User: The target is adenylate kinase from Mycobacteriaceae.

Target sequence: MVGLMVEDRILTLIGGPARVGKTTLARRWSTAQRVECLHLDHLLSALAEVATGDALSALRRAPSITTHGPAEWLAELRIRDEVLWKAANAYANSARNGLVMEGGLWPDWVANLHQPHVAIFIVDTADDAADRLVEMTRNDPQSWIAERRWSEAKIRKWATYNRIRSEDIAERAARHRYPVFDIARGISKVQDEAVHYLTKHSPVRS

Starting minibinder: MLIYKVEIKGYTIEAWKDEGAGYEVSAFDENGEDADSEIVTIVFKELRDFLADNDNVTEEQYKKFVKENISLAKL

The two are predicted to dock like this:
């Protein structure tokens, strides 16, 4: 009877902006489900080594809070992420044993997937998000923010942009009836609620 | 990681490559503070685009581009 217990191979998508704990959640869930975990930042790096032309130019345009207002920043991020999404979608189609994918996912594109999936989005709209980011940067000198030696003012500016990204994701995710977990309510609580949701809405794995 | 650095007209202008392969540019004034002026913003958008659109940019090409664009911005 073991063959009759073949589990459905399901795609799980965990979206959100940077620094909301989606990487930790993705690792936790993929380990529990014994499936592959794909980090979109890693896929982006790999694509940039082989892409050419307009695709490569899009991947190389990291939107900068130095050079862009928030609307321009989101627009360029979307252009870069669309190139990434084409590859991520193809990757997901070939992952026959199930997959957990985490990264800067756009709910509108996730909603257009033809294959069965579960998707959640984690965001941060807390009023103290900038204060927390400054504190986290002081406590983690190996973070990418700390490496760049950003002033406190620049860290706070980035937190503002990250909040705008959070609000955009939350609005789009709600439009498609995907759950949104906001770490303004507490990151540990959100992690547990997200795992509970995924457990309830994913096929049972014996 | 830091890829290029040049000092010009009291600015220190850095180009960084992030883990995702994107290029970022940053500027610091003579006091080491973040430079955040309209003129610096204009130059850096063009610099980021230059780095994104061209393979194998040398340090000399980087410095030349920064000097020409800073000069054109009429700081």
């Amino acid at each position: 009877m073991v063959g009759l217990m073949v589990e459905d191979r399901i795609l799980t998508l965990i979206g959100g902006p940077a620094r909301v704990g989606k990487t930790t959640l993705a690792r936790r869930w993929s380990t529990a489900q014994r499936v592959e975990c794909l980090h979109l930042d890693h896929l982006l790096s790999a694509l940039a080594e082989v892409a050419t032309g307009d695709a490569l130019s899009a991947l190389r345009r990291a939107p900068s809070i130095t050079t862009h207002g928030p609307a321009e920043w989101l627009a360029e991020l979307r252009i870069r992420d669309e190139v990434l999404w084409k590859a991520a979608n193809a990757y997901a189609n070939s992952a026959r044993n199930g997959l957990v994918m985490e990264g800067g996912l756009w709910p509108d594109w996730v909603a257009n997937l033809h294959q069965p999936h579960v998707a959640i989005f984690i965001v941060d709209t807390a009023d103290d998000a900038a204060d927390r980011l400054v504190e986290m940067t002081r406590n983690d000198p190996q973070s990418w923010i700390a490496e760049r030696r950003w002033s406190e003012a620049k860290i706070r500016k980035w937190a503002t942009y990250n909040r705008i990204r959070s609000e955009d994701i939350a609005e789009r995710a709600a439009r498609h009836r995907y759950p949104v977990f906001d770490i303004a309510r507490g990151i540990s609580k959100v992690q547990d609620e997200a795992v509970h949701y995924l457990t309830k809405h994913s096929p049972v794995r014996s | 990681m830091l890829i290029y650095k040049v000092e010009i007209k009291g600015y220190t202008i850095e180009a960084w490559k992030d883990e995702g392969a994107g290029y970022e540019v940053s500027a610091f004034d003579e006091n080491g503070e973040d430079a955040d002026s309209e003129i610096v913003t204009i130059v850096f958008k063009e610099l980021r685009d230059f780095l994104a659109d061209n393979d194998n940019v040398t340090e000399e090409q980087y410095k030349k581009f920064v000097k020409e664009n800073i000069s054109l911005a009429k700081l």

All structures and binding effects here come from computation, not measurement.

In the first round, could Leu51Met cost the binder some of its grip?

Expert: No, the predicted grip stays about the same. Leucine and methionine alike only graze target Arg60 from the binder's first helix. Binder Phe44 gains a contact with target Thr67, but the starting design is kept.

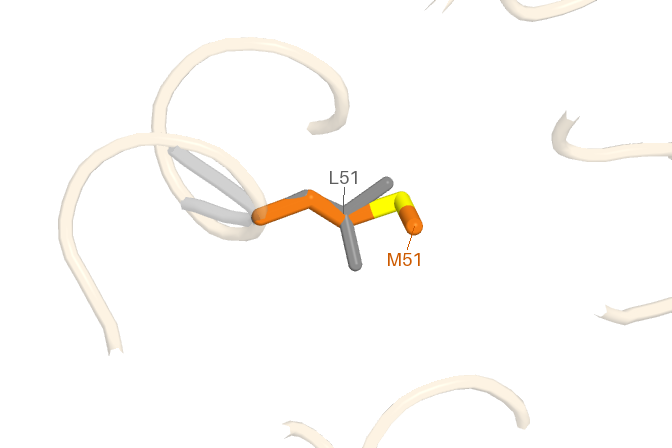
Leu51Met, with the old side chain gray and the new one orange; target residues, blue elsewhere, are too distant to appear. Here and below, any dashes link polar atoms that lie close in one sampled model; the text goes by what most predictions agree on, which may be fewer bonds.

User: How would binding shift with Glu14Asp and Asp36Arg?

Expert: It would likely weaken sharply, so both are dropped. Binder Glu14 forms a salt bridge with target Arg149, while loop residue Asp36 has no steady partner. The variant cannot be placed reliably, so shorter reach at 14 and reversed charge at 36 are only possible causes.

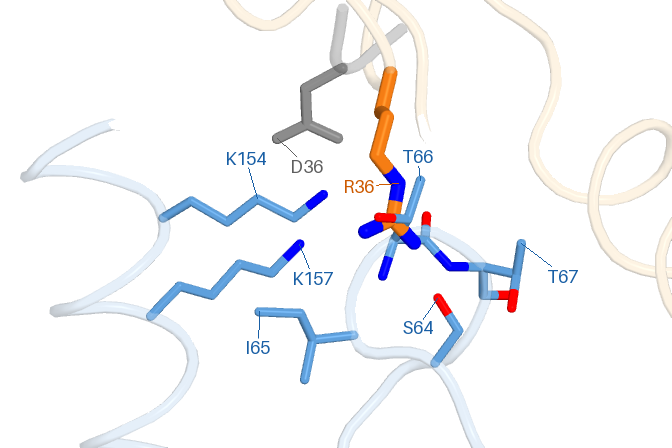
Asp36Arg overlaid on the earlier pose, near target Ser64, Thr66 and Lys154.

User: How should a variant with Glu24Leu, Asp34Asn and Arg48Lys rank against the best design so far?

Expert: Far below it in predicted binding, so it is discarded. Beforehand, binder Glu24 pairs with target Arg148, Asp34 hydrogen-bonds to target Ser151, and Arg48 lies against target Arg61 while pairing with target Glu76. No dependable complex emerges afterward, and no single substitution can be blamed.

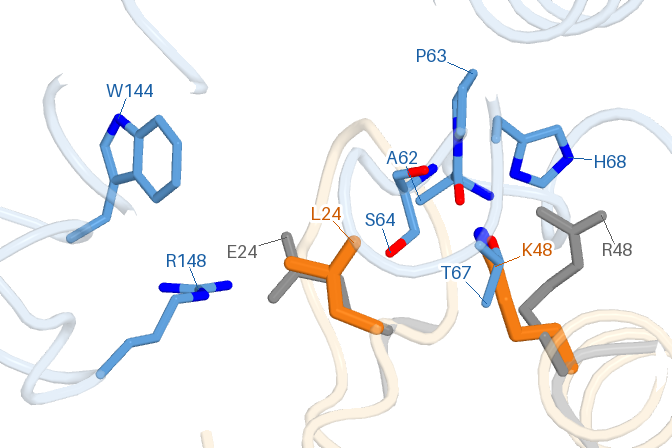
Arg48Lys and Glu24Leu overlaid on the earlier pose, near target Ala62, Thr67 and Arg148.

User: Is Gly22Ala with Ser26Tyr expected to raise or lower affinity?

Expert: It is expected to raise it, and both carry forward. These positions in the binder's third strand start out only brushing the target. Now Ala22 rests against target Arg60, Arg61 and Ala62, while Tyr26 hydrogen-bonds to target Arg148 and packs against it and Trp150. The added methyl group and ring plausibly fill unused space.

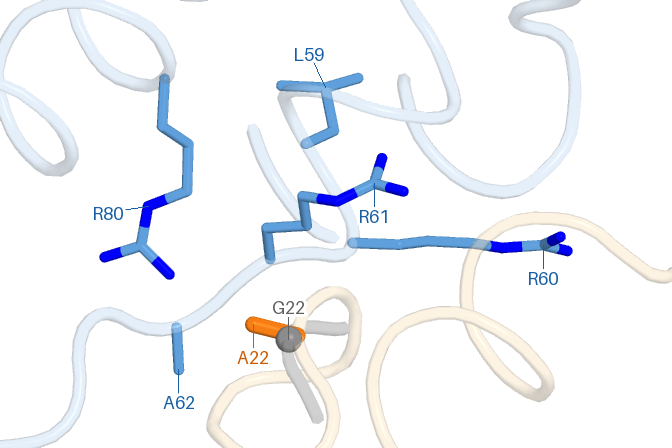
Gly22Ala beside target Arg60, Arg61 and Ala62.

User: Could Glu24Ile with Asp55Thr loosen the binder's hold?

Expert: Yes, the modelled hold loosens greatly, and neither is kept. Binder Glu24 and loop residue Asp55 form salt bridges with target Arg148 and Arg60, respectively. Neutral replacements cannot do that, which may explain the loss, though the variant's placement is uncertain.

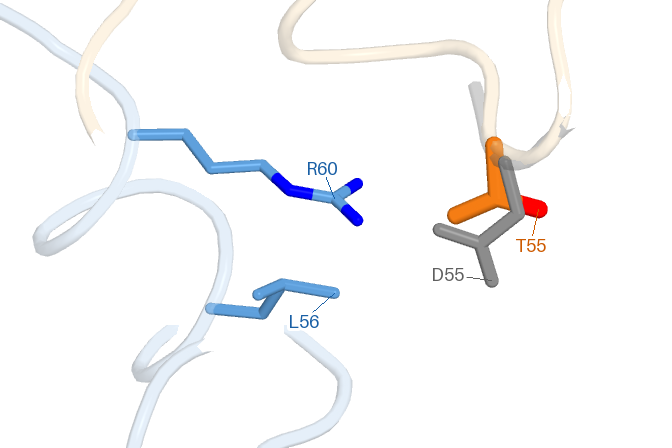
Asp55Thr overlaid on the earlier pose, near target Leu56 and Arg60.

User: What would happen to binding with Ala21Gly?

Expert: It would probably strengthen, making this the best design so far. In the third strand, alanine skims target Ala48, Leu59 and Arg60, whereas glycine skims target Arg60 and Arg80. Target Arg148 gains a backbone hydrogen bond with binder Lys17 and loses its bond to binder Tyr26. These contacts do not clearly explain the gain.

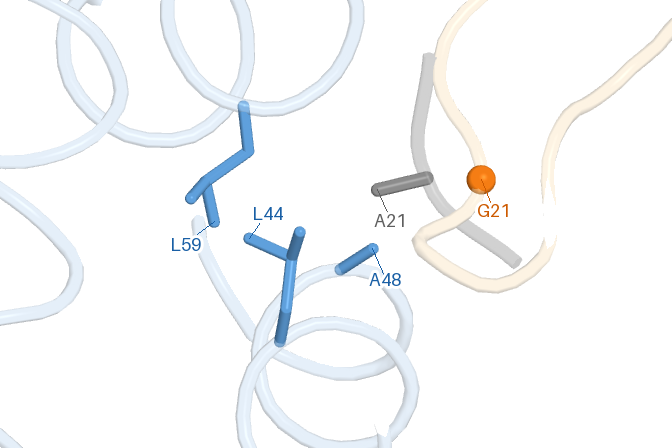
Ala21Gly near target Leu44, Ala48 and Leu59.

User: Where does a variant with Glu24Asp, Ile39Lys and Asp53Asn rank?

Expert: Above the best design so far in computed binding, so all three stay. Binder position 24 trades its salt bridge with target Arg148 for a hydrogen bond to target Ser64. In the first helix, Asn53 hydrogen-bonds to target Arg61, replacing a salt bridge there and a bond to target Ser57. Position 39 has no steady contact either way. Binder Tyr26 regains its bond to target Arg148, and binder Arg48 gains one to target Thr67. The credit cannot be divided.

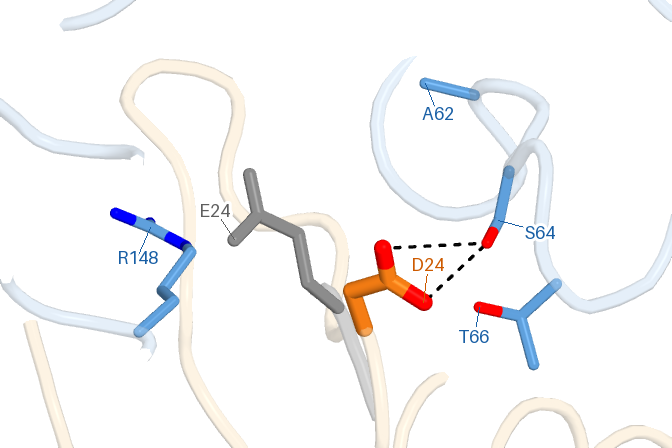
Glu24Asp among target Ala62, Ser64, Thr66 and Arg148.

User: Should Val25Ala enhance or reduce affinity?

Expert: It is expected to reduce it greatly, so valine stays. This third-strand residue only grazes target Thr66, and alanine has no steady contact. That hardly explains so large a loss; perhaps valine, which favors strands, supports the binder's own shape.

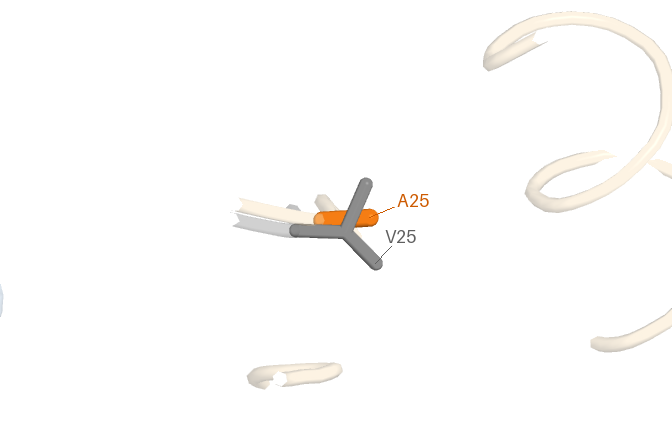
Val25Ala, with no target residue close enough to draw.

User: Might Ala22Phe, Asp24Glu and Gln61Glu together cost some grip?

Expert: Yes, the predicted grip is far looser, and the set is dropped. Binder Ala22 sits against target Arg60 and Ala62, Asp24 bonds to target Ser64, and Gln61 in the second helix has no steady partner. Phenylalanine may be too bulky, but without a trustworthy pose that is conjecture.

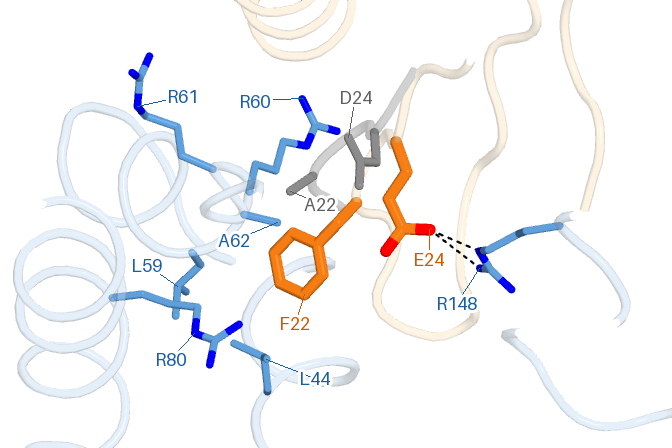
Ala22Phe and Asp24Glu near target Arg60, Ala62 and Arg148.

User: How would binding respond to Glu14Leu?

Expert: It would likely weaken, so glutamate remains. The binder's second strand loses its salt bridge to target Arg149, and leucine finds no lasting contact. New contacts elsewhere, including a bridge from binder Asp24 to target Arg148, apparently fail to compensate.

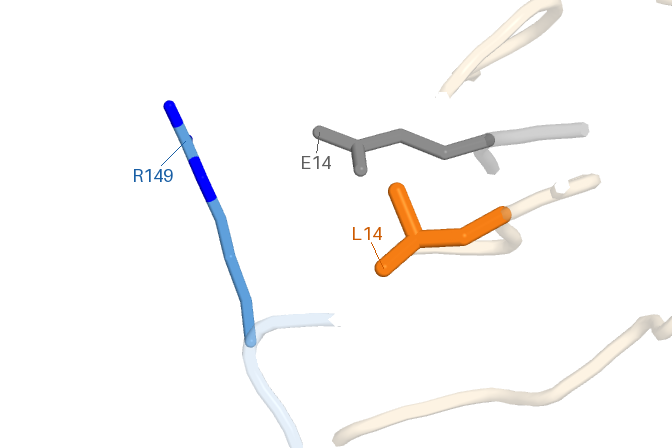
Glu14Leu beside target Arg149.

User: How does Tyr26Ser compare with the best design so far?

Expert: It falls far below in predicted binding, so tyrosine is retained. Serine merely brushes target Lys154, giving up the hydrogen bond to target Arg148 and the packing against it and Trp150. This round isolates position 26 and suggests that the large, hydroxyl-bearing ring matters.

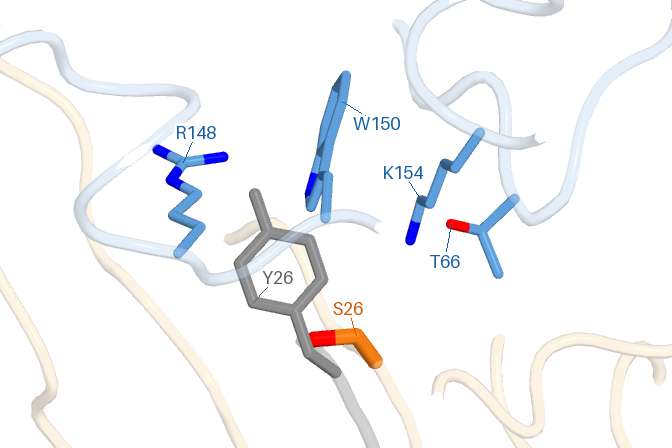
Tyr26Ser near target Arg148, Trp150 and Lys154.

User: Is Trp16Asp with Arg48Val likely to help or hurt affinity?

Expert: It is expected to hurt badly, and both are rejected. Binder Trp16, in the second strand, lies against target Glu147 and Arg148, while binder Arg48 hydrogen-bonds to target Thr67 and the backbone of Ala62. The shorter replacements probably cannot supply these contacts, although no reliable arrangement is predicted and their effects cannot be separated.

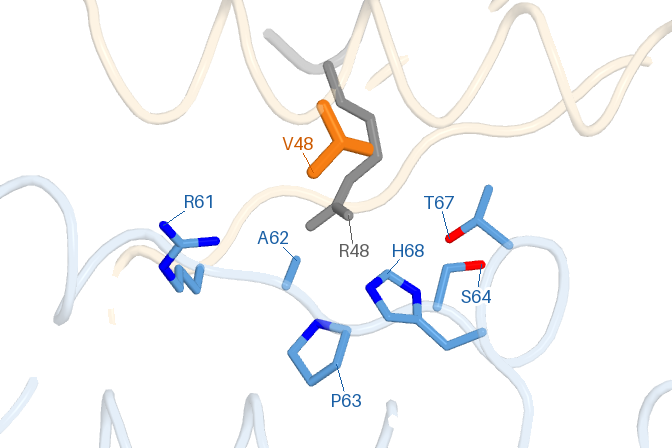
Arg48Val near target Arg61, Ala62 and Thr67.

User: Could Asp34Ser weaken the grip?

Expert: No, the computed grip is about unchanged, and the best design so far stands. Serine still touches target Ser151 but loses aspartate's hydrogen bonds to it and the salt bridge to target Lys154. Those loop interactions seem dispensable here, perhaps because water can replace them.

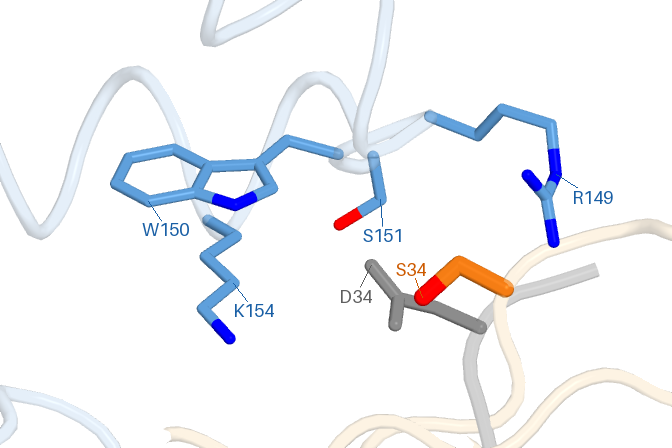
Asp34Ser beside target Ser151 and Lys154.

User: How would binding shift with Phe44Tyr?

Expert: It would probably not shift much, so the substitution is not adopted. Either ring rests on target Thr66 from the first helix, and the added hydroxyl finds no new partner.

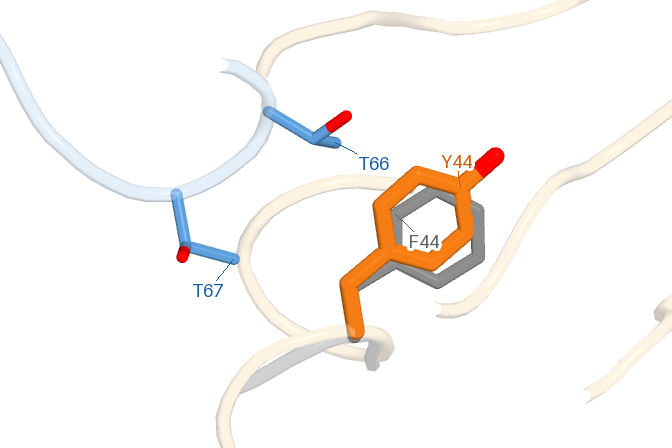
Phe44Tyr beside target Thr66 and Thr67.

User: Where would a variant with Val6Ala, Gly20His, Asp34Asn and Phe44Leu rank?

Expert: Above the best design so far in predicted binding, and all four are kept. Where loop residue Gly20 only skims the surface, histidine nestles against target Asp41 and Leu44 and hydrogen-bonds to target Ser45 and the Asp41 backbone. Binder Tyr23 also gains backbone-to-backbone bonds with target Arg60 and Ala62.

Binder Asn34 keeps the bonds to target Ser151 but loses the bridge to Lys154. Binder Leu44 touches target Thr66 more lightly than phenylalanine does, and position 6 in the first strand still has no steady contact. Histidine is a plausible source of the gain, but no variant tests it alone.

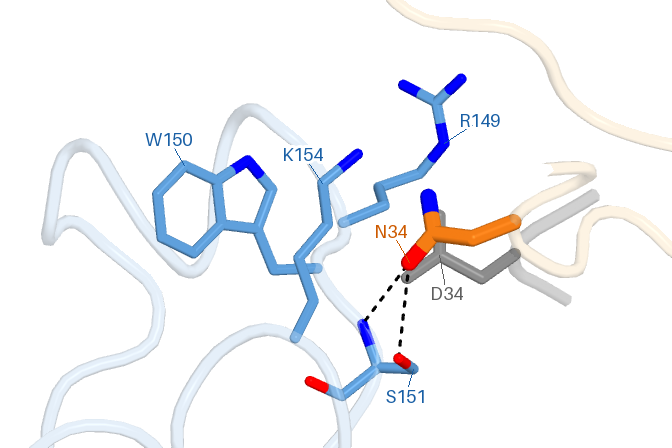
Asp34Asn near target Trp150, Ser151 and Lys154.

User: Which design comes out best overall?

Expert: That one, which is predicted to bind far better than the start. It carries Val6Ala, Gly20His, Ala21Gly, Gly22Ala, Glu24Asp, Ser26Tyr, Asp34Asn, Ile39Lys, Phe44Leu and Asp53Asn.

Final sequence: MLIYKAEIKGYTIEAWKDEHGAYDVYAFDENGENADSEKVTIVLKELRDFLANNDNVTEEQYKKFVKENISLAKL

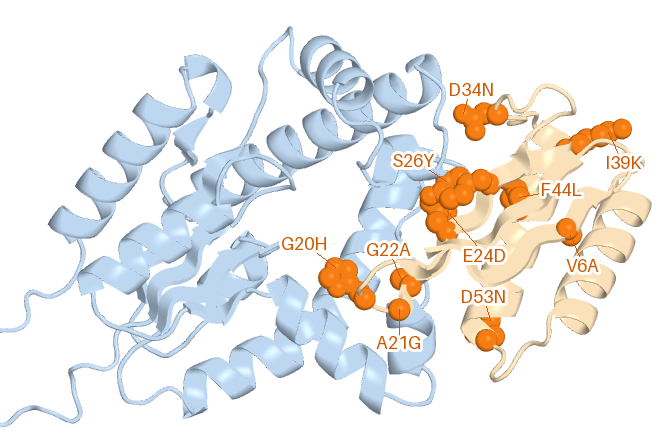
The final complex, with the target pale blue, the binder pale orange and side chains that differ from the start as orange spheres.

User: What does this target want from a binder?

Expert: The predictions favor acidic and aromatic side chains against its arginine-rich surface. Single substitutions give the clearest support for glutamate at binder position 14 facing target Arg149, tyrosine at 26 against target Arg148 and Trp150, and valine at 25 and glycine at 21 despite their scant contacts.

Grouped changes suggest histidine at 20 against the target helix bearing Asp41, a small alanine at 22, and aspartate at 24 near target Ser64. The modelled interface also uses binder Trp16 for packing, the Tyr23 backbone for hydrogen bonding, Arg48 opposite target Glu76, and Asp49 and Asp55 opposite target Arg61 and Arg60. Binder positions 34, 44 and 51 tolerate some variation.

The predictions argue against shrinking binder Val25 or Tyr26, or making position 14 hydrophobic. Less certainly, because other changes accompany them, they disfavor hydrophobic residues at 24, bulk at 22, and replacing Trp16 or Arg48.